An arginine stands out among the acidic side chains and tyrosines of this site, on the strands and loops of immunity protein 8 of a polymorphic toxin system from an unclassified Microbacterium. Every structure and binding effect described here is computed, not measured.

Target: MKLDSGVITAELRYIYSTDIDVDTYRSPTPDDDGQWIRLIVGPKDALGEESLDVLVCTSHWLAREIRDNGPRLVRHTLLMPEFDIHTAEAILRREVEKATGETWEDVAQSLVQTGYWEFDSYRP

Starting minibinder: MDEAVERGFRELEREVRAIPEDDPKAFYKALYLAVQFLKANGLGEIAEEFKEEHRRNPRGDRDRYELLRRVRERVRRYLQ

Predicted structure:
């Protein structure tokens, strides 16, 4: 710990949703589901938090979304063969925790590739 | 006047107050519970208002008790 000076690593603190309880949710249609998930991230072993929004969905859900609402640029999406919020969280944790850098700003910049930043009000 | 809604709101308050004081997800759990309460009582449009407000300003006031007060006031105005 004390020997890791100069490197900041992102940490996934937790995830949440306004539409499902991420701790208990089991999809009633695992092959056809989609949920916006907010990730709370911050520097490991330090204060501060930021949020990212990620769409977690299946191919059937996405196809229906496009059919009903038209074409979209697909960004910040975890596409899964079957919806499983616990598997999604594990994958997202691994992706978040790959982000390292000399400053939190560098780390935060790399995280923009994973999800919509909390200041980004545009979402499809 | 609407006894079912009042009973539902008292249950919502009890659930929100039961969330541990130091739970870092306390506000988000309270918001989820409020959304479920509103949907269960046919007030889905109000639920969407609170979800959209949070989406637009996620770093706003995260006081679960203020959330409860605002939900109660909004429902009262709708039912008048």
């Amino acid at each position: 710990m004390k020997l890791d000076s100069g490197v900041i690593t992102a940490e996934l603190r937790y995830i949440y949703s306004t539409d499902i309880d991420v701790d208990t949710y089991r999809s009633p249609t695992p092959d056809d589901d989609g949920q916006w998930i907010r990730l709370i991230v911050g520097p490991k072993d330090a204060l501060g938090e930021e949020s990212l929004d990620v769409l977690v969905c299946t191919s059937h859900w996405l196809a229906r979304e496009i059919r009903d609402n038209g074409p979209r640029l697909v960004r910040h999406t975890l596409l899964m063969p079957e919806f499983d919020i616990h598997t999604a969280e594990a994958i997202l944790r691994r992706e978040v925790e790959k982000a390292t850098g000399e400053t939190w700003e560098d780390v935060a910049q790399s995280l923009v590739q994973t999800g919509y930043w909390e200041f980004d009000s545009y979402r499809p | 006047m609407d006894e079912a809604v009042e009973r539902g709101f008292r249950e919502l308050e009890r659930e929100v107050r039961a969330i541990p004081e130091d739970d870092p997800k306390a506000f988000y759990k309270a918001l989820y519970l409020a959304v479920q309460f509103l949907k269960a009582n046919g007030l889905g449009e109000i639920a969407e208002e609170f979800k959209e407000e949070h989406r637009r300003n996620p770093r706003g006031d995260r006081d679960r008790y203020e959330l409860l007060r605002r939900v109660r006031e909004r429902v009262r105005r709708y039912l008048q």

All changes are to the binder, and each mutant is made from and compared with the best design so far, the incumbent.

Is the mutant with glutamine in place of Arg55 a weaker or stronger partner for the target? Apparently neither, by prediction. On helix 3, arginine only grazes the target's Arg38 and Ser121. Glutamine hydrogen-bonds to Arg38 without evident benefit and is not kept.

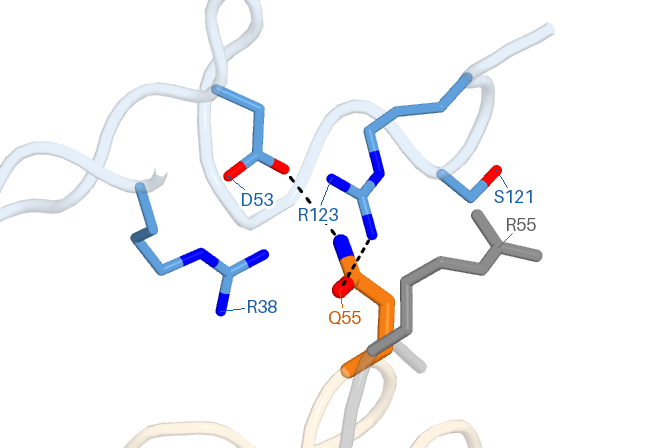
Glutamine in place of Arg55 near the target's Arg38 and Ser121, with the old side chain gray, the new orange and target residues blue. Each close-up shows one of several predicted models, with close polar atoms joined by dashes; the discussion ignores those that don't recur across predictions.

What is the expected affinity change with arginine in place of Tyr32? None to speak of. This helix 2 tyrosine lies against the target's Asp19, Ile20 and Asp21. Arginine covers Thr18, Ile20 and Asp21 and forms a salt bridge with the last, perhaps an even trade. Tyrosine stays.

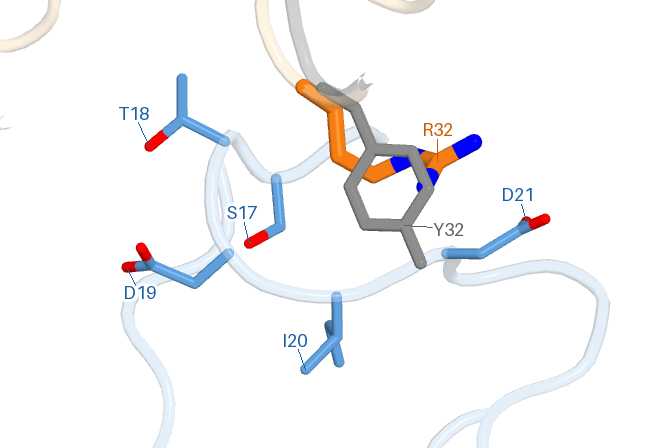
Arginine in place of Tyr32, beside target residues Ser17 to Asp21.

Does the mutant with glutamate in place of Asp63 bind less well than the incumbent? No, just as well in the model. Neither acid makes lasting target contact from this loop, and aspartate remains.

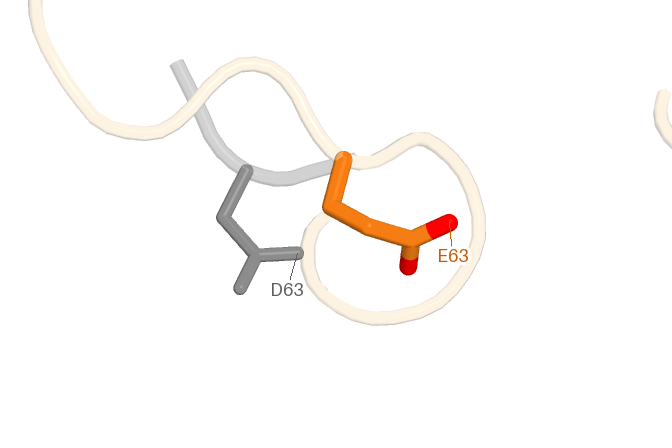
Glutamate in place of Asp63, with no target residue close enough to draw.

Could you tell me whether glutamate in place of Gln36 loses or gains affinity? Neither is predicted. From helix 2, glutamine brushes the target's Thr18 and Asp19, and glutamate only Asp19. The binder's Lys39 loses its salt bridge to Asp19, seemingly at little cost. The incumbent stands.

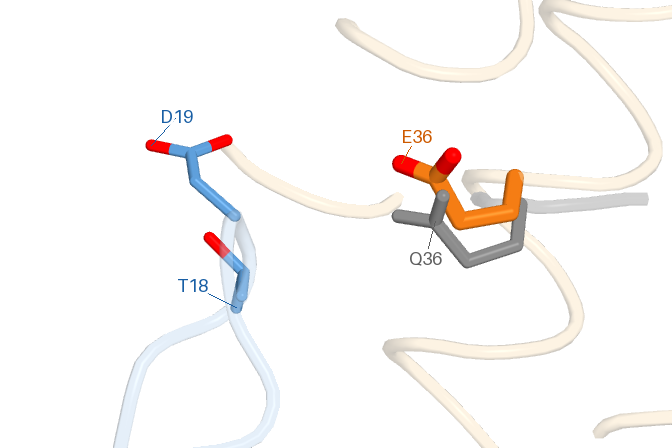
Glutamate in place of Gln36, near the target's Thr18 and Asp19.

Do tryptophan in place of Pro24, glutamate in place of Pro58 and glutamine in place of Arg62 reduce affinity? Yes, computed affinity decreases. In the incumbent, Pro24 on helix 2 rests on the target's Tyr14, while the loop's Pro58 and Arg62 meet its Glu118 and Glu49. The mutant cannot be placed reliably, but making that loop more negative beside two acids plausibly hurts.

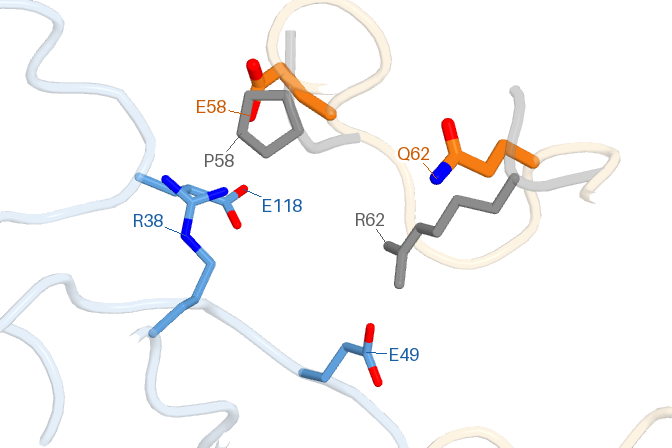
Glutamate in place of Pro58 and glutamine in place of Arg62, overlaid on the earlier pose near the target's Glu49 and Glu118.

Is the mutant with isoleucine in place of Gln36 and tyrosine in place of Arg62 a weaker or stronger partner? Much weaker, the prediction suggests. Its binding position is uncertain. Gln36 has little contact to lose, so removing Arg62's salt bridge to the target's Glu49 is a suspect, though untested alone.

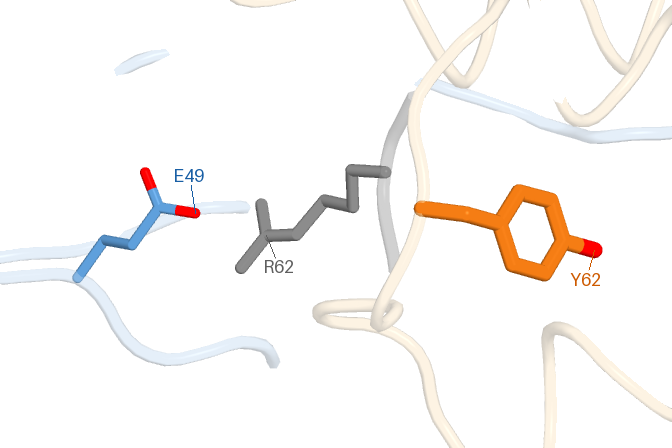
Tyrosine in place of Arg62, overlaid on the earlier pose near the target's Glu49.

What is the expected affinity change with arginine in place of Lys51? A decrease. Lysine reaches from helix 3 across the target's Thr18 to pair with Asp19. Arginine keeps the charge yet yields no dependable pose, so its broader tip may fit poorly.

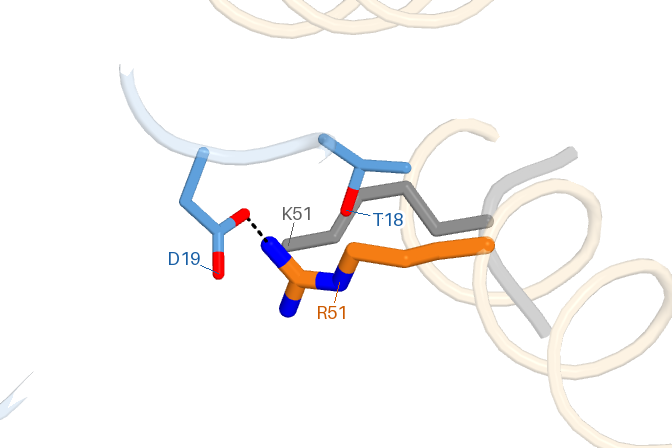
Arginine in place of Lys51, beside the target's Thr18 and Asp19.

Does the mutant with aspartate in place of Lys25 and glutamate in place of Lys51 bind less well? Yes, far less well in the model. Lys25, on helix 2, pairs with the target's Asp23, as Lys51 does with Asp19. The complex is uncertain, but reversing both charges probably turns attraction into repulsion.

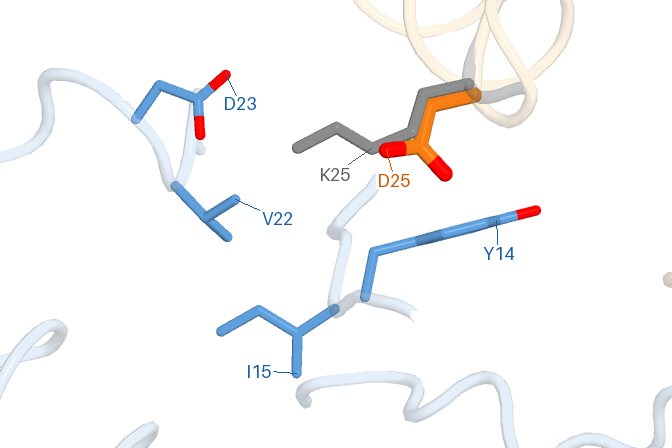
Aspartate in place of Lys25, overlaid on the earlier pose near the target's Tyr14 and Asp23.

Do valine in place of Lys25 and threonine in place of Tyr32 lose or gain affinity? A large loss is predicted. No reliable pose emerges. These short, branched side chains probably cannot match lysine's reach to the target's Tyr14 and Asp23, or tyrosine's coverage of its Asp19 to Asp21.

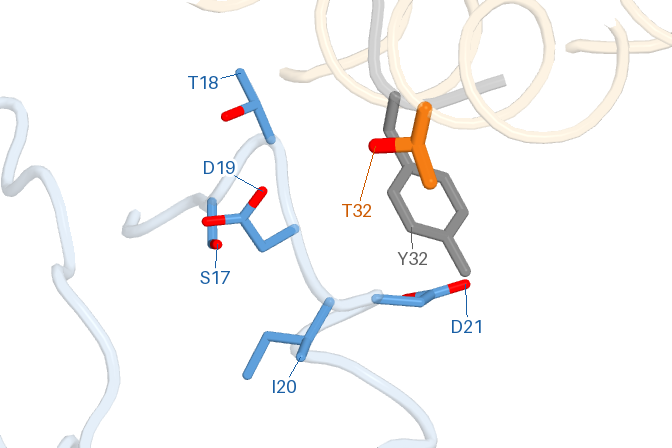
Threonine in place of Tyr32, beside target residues Ser17 to Asp21.

Does phenylalanine in place of Tyr28 reduce affinity? No, predicted affinity increases, making this the incumbent. Either ring on helix 2 nestles against the target's Tyr14 and Tyr16. Contacts alone do not explain the gain, but dropping the hydroxyl may avoid burying a polar group.

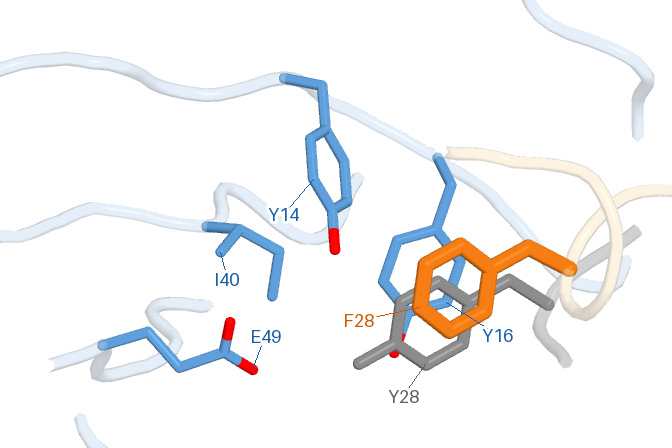
Phenylalanine in place of Tyr28, among the target's Tyr14, Tyr16 and Ile40.

Is the mutant with tyrosine in place of Val35 and lysine in place of Pro58 a weaker or stronger partner? Far weaker, as modelled. Val35, on helix 2, skims the target's Thr18, and Pro58 rests on its Glu118. A large ring might crowd the interface, or losing proline might loosen the loop, but there is no trustworthy pose to check.

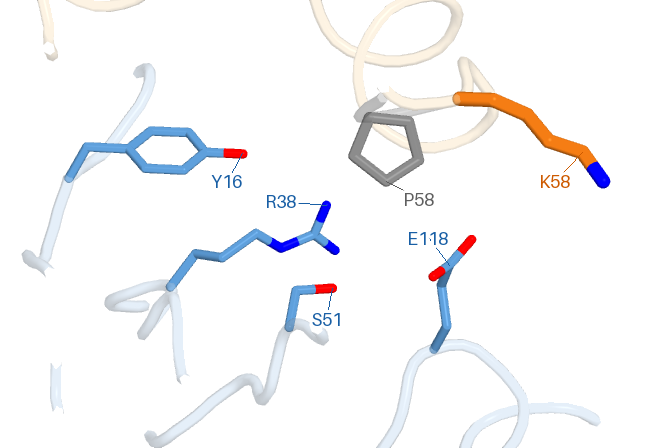
Lysine in place of Pro58, overlaid on the earlier pose near the target's Arg38 and Glu118.

What is the expected affinity change with leucine in place of both Ile19 and Ile46? An increase, and both are kept. Neither position, in a loop and helix 3 respectively, steadily touches the target. Yet the binder's Tyr32 now packs against the target's Thr18, and its Gln36 hydrogen-bonds to that threonine's backbone. Altered internal packing may seat helix 2 better.

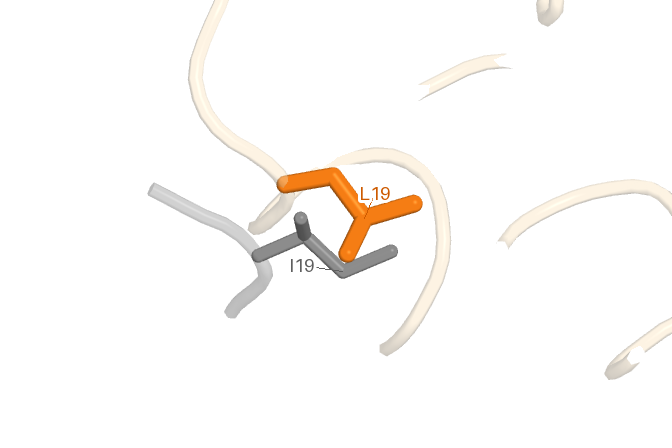
Leucine in place of Ile19, with no target residue close enough to draw.

Does the mutant with tyrosine in place of Phe28, glutamate in place of Pro58 and isoleucine in place of Arg62 bind less well? Yes, much less well by prediction. Its placement is unresolved. It restores the less favored ring, puts an acid near the target's Glu118 and removes the partner of its Glu49, all possible costs.

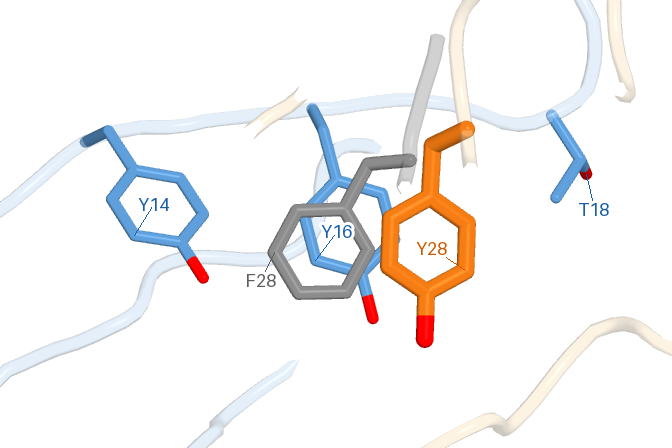
Tyrosine in place of Phe28, near the target's Tyr14, Tyr16 and Thr18.

Could you say whether tyrosine in place of Gln36, arginine in place of Lys51 and glutamine in place of Arg55 lose or gain affinity? They lose heavily in the calculation. No convincing complex forms. Arginine at 51 is already unfavorable alone, and the other changes may disrupt the binder's contacts with the target's Thr18 backbone and Tyr122.

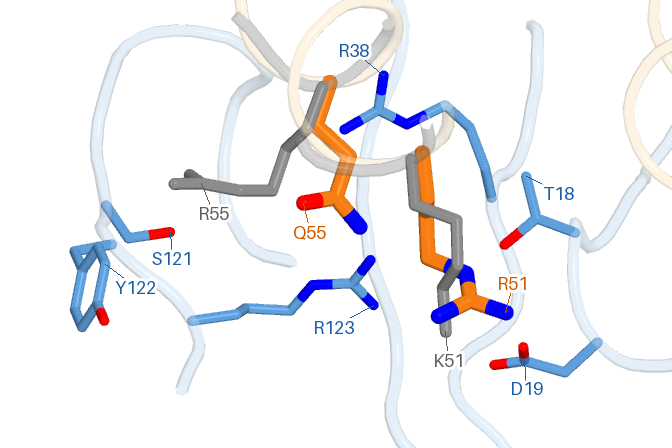
Glutamine in place of Arg55 and arginine in place of Lys51, overlaid on the earlier pose near the target's Asp19, Arg38 and Tyr122.

Do asparagine in place of Asp2, serine in place of Ala26 and aspartate in place of Arg55 reduce affinity? No, modelled affinity rises, and all three carry forward. Positions 2 (loop) and 26 (helix 2) lack steady target contact. Position 55 trades packing on the target's Tyr122 for a salt bridge with its Arg38, a likely but unisolated contributor. The binder's Lys29 and Val35 gain packing, while its Lys25 releases the target's Asp23.

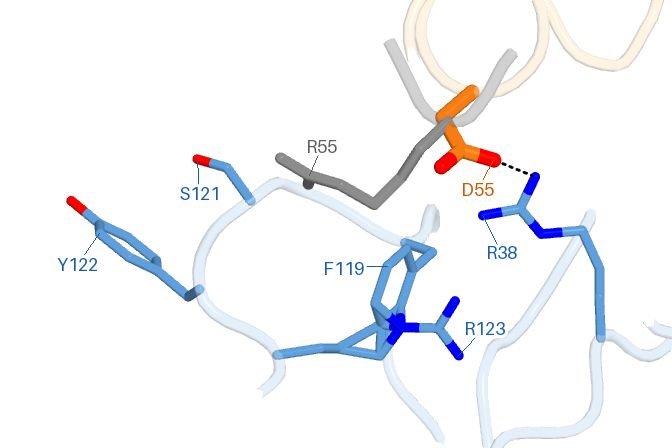
Aspartate in place of Arg55, near the target's Arg38 and Tyr122.

Is the mutant with leucine in place of both Gln36 and His54, and asparagine in place of Asp55, a weaker or stronger partner? Considerably weaker, the model indicates. Leucine at 36 loses the hydrogen bond to the target's Thr18. Leucine at 54, on helix 3, still touches the target's Tyr16 but cannot hydrogen-bond to it as histidine does. Asparagine reduces the salt bridge with the target's Arg38 to a hydrogen bond. New contacts elsewhere apparently cannot compensate.

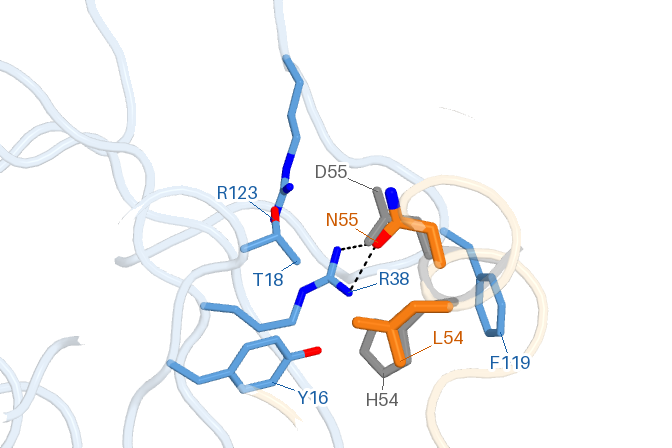
Asparagine in place of Asp55 and leucine in place of His54, near the target's Tyr16 and Arg38.

What is the expected affinity change with leucine in place of Phe50 and histidine in place of Arg59? An increase, so both are kept. Position 50, on helix 3, has no lasting target contact. In the loop, arginine bonds to the target's Glu49 backbone and pairs with its Glu50. Histidine gives up that salt bridge but hydrogen-bonds to Glu49, Glu118 and the Ser51 backbone. This network may explain the gain, though leucine could contribute.

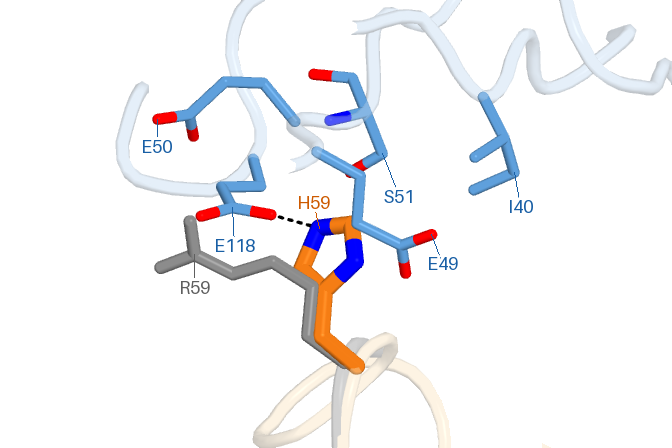
Histidine in place of Arg59, among the target's Glu49, Glu50, Ser51 and Glu118.

This last mutant is the best overall, with a confidently modelled interface and far stronger predicted binding than the start: MNEAVERGFRELEREVRALPEDDPKSFFKALYLAVQFLKANGLGELAEELKEEHDRNPHGDRDRYELLRRVRERVRRYLQ

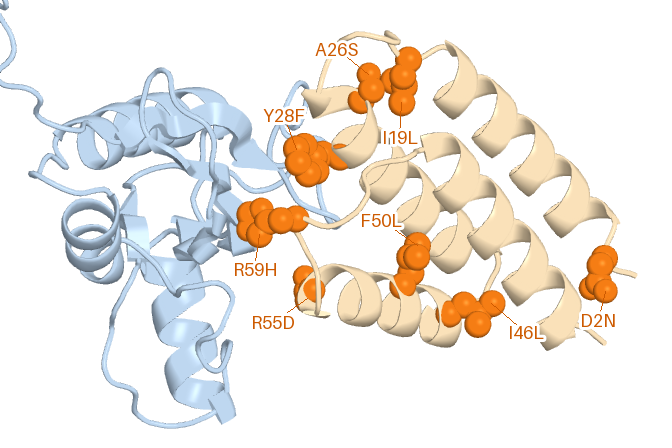
The final complex, with the target pale blue, the binder pale orange and changed side chains as orange spheres.

The predictions favor phenylalanine at binder position 28 against the target's Tyr14 and Tyr16, and a large side chain at 32 along its Thr18 to Asp21 loop. The target's Asp19 suits lysine at binder position 51, and its Glu49 suits arginine at 62. The best model also has binder hydrogen bonds from Gln36, His54 and His59, and an aspartate at 55 facing the target's Arg38. Leucines at 19 and 46 together seem to help indirectly.

The predictions disfavor arginine at binder position 51 and, with less certainty because the changes come in groups, acids at 25 and 51, short side chains at 25 and 32, replacing Pro58 or Arg62, and leucines at 36 and 54.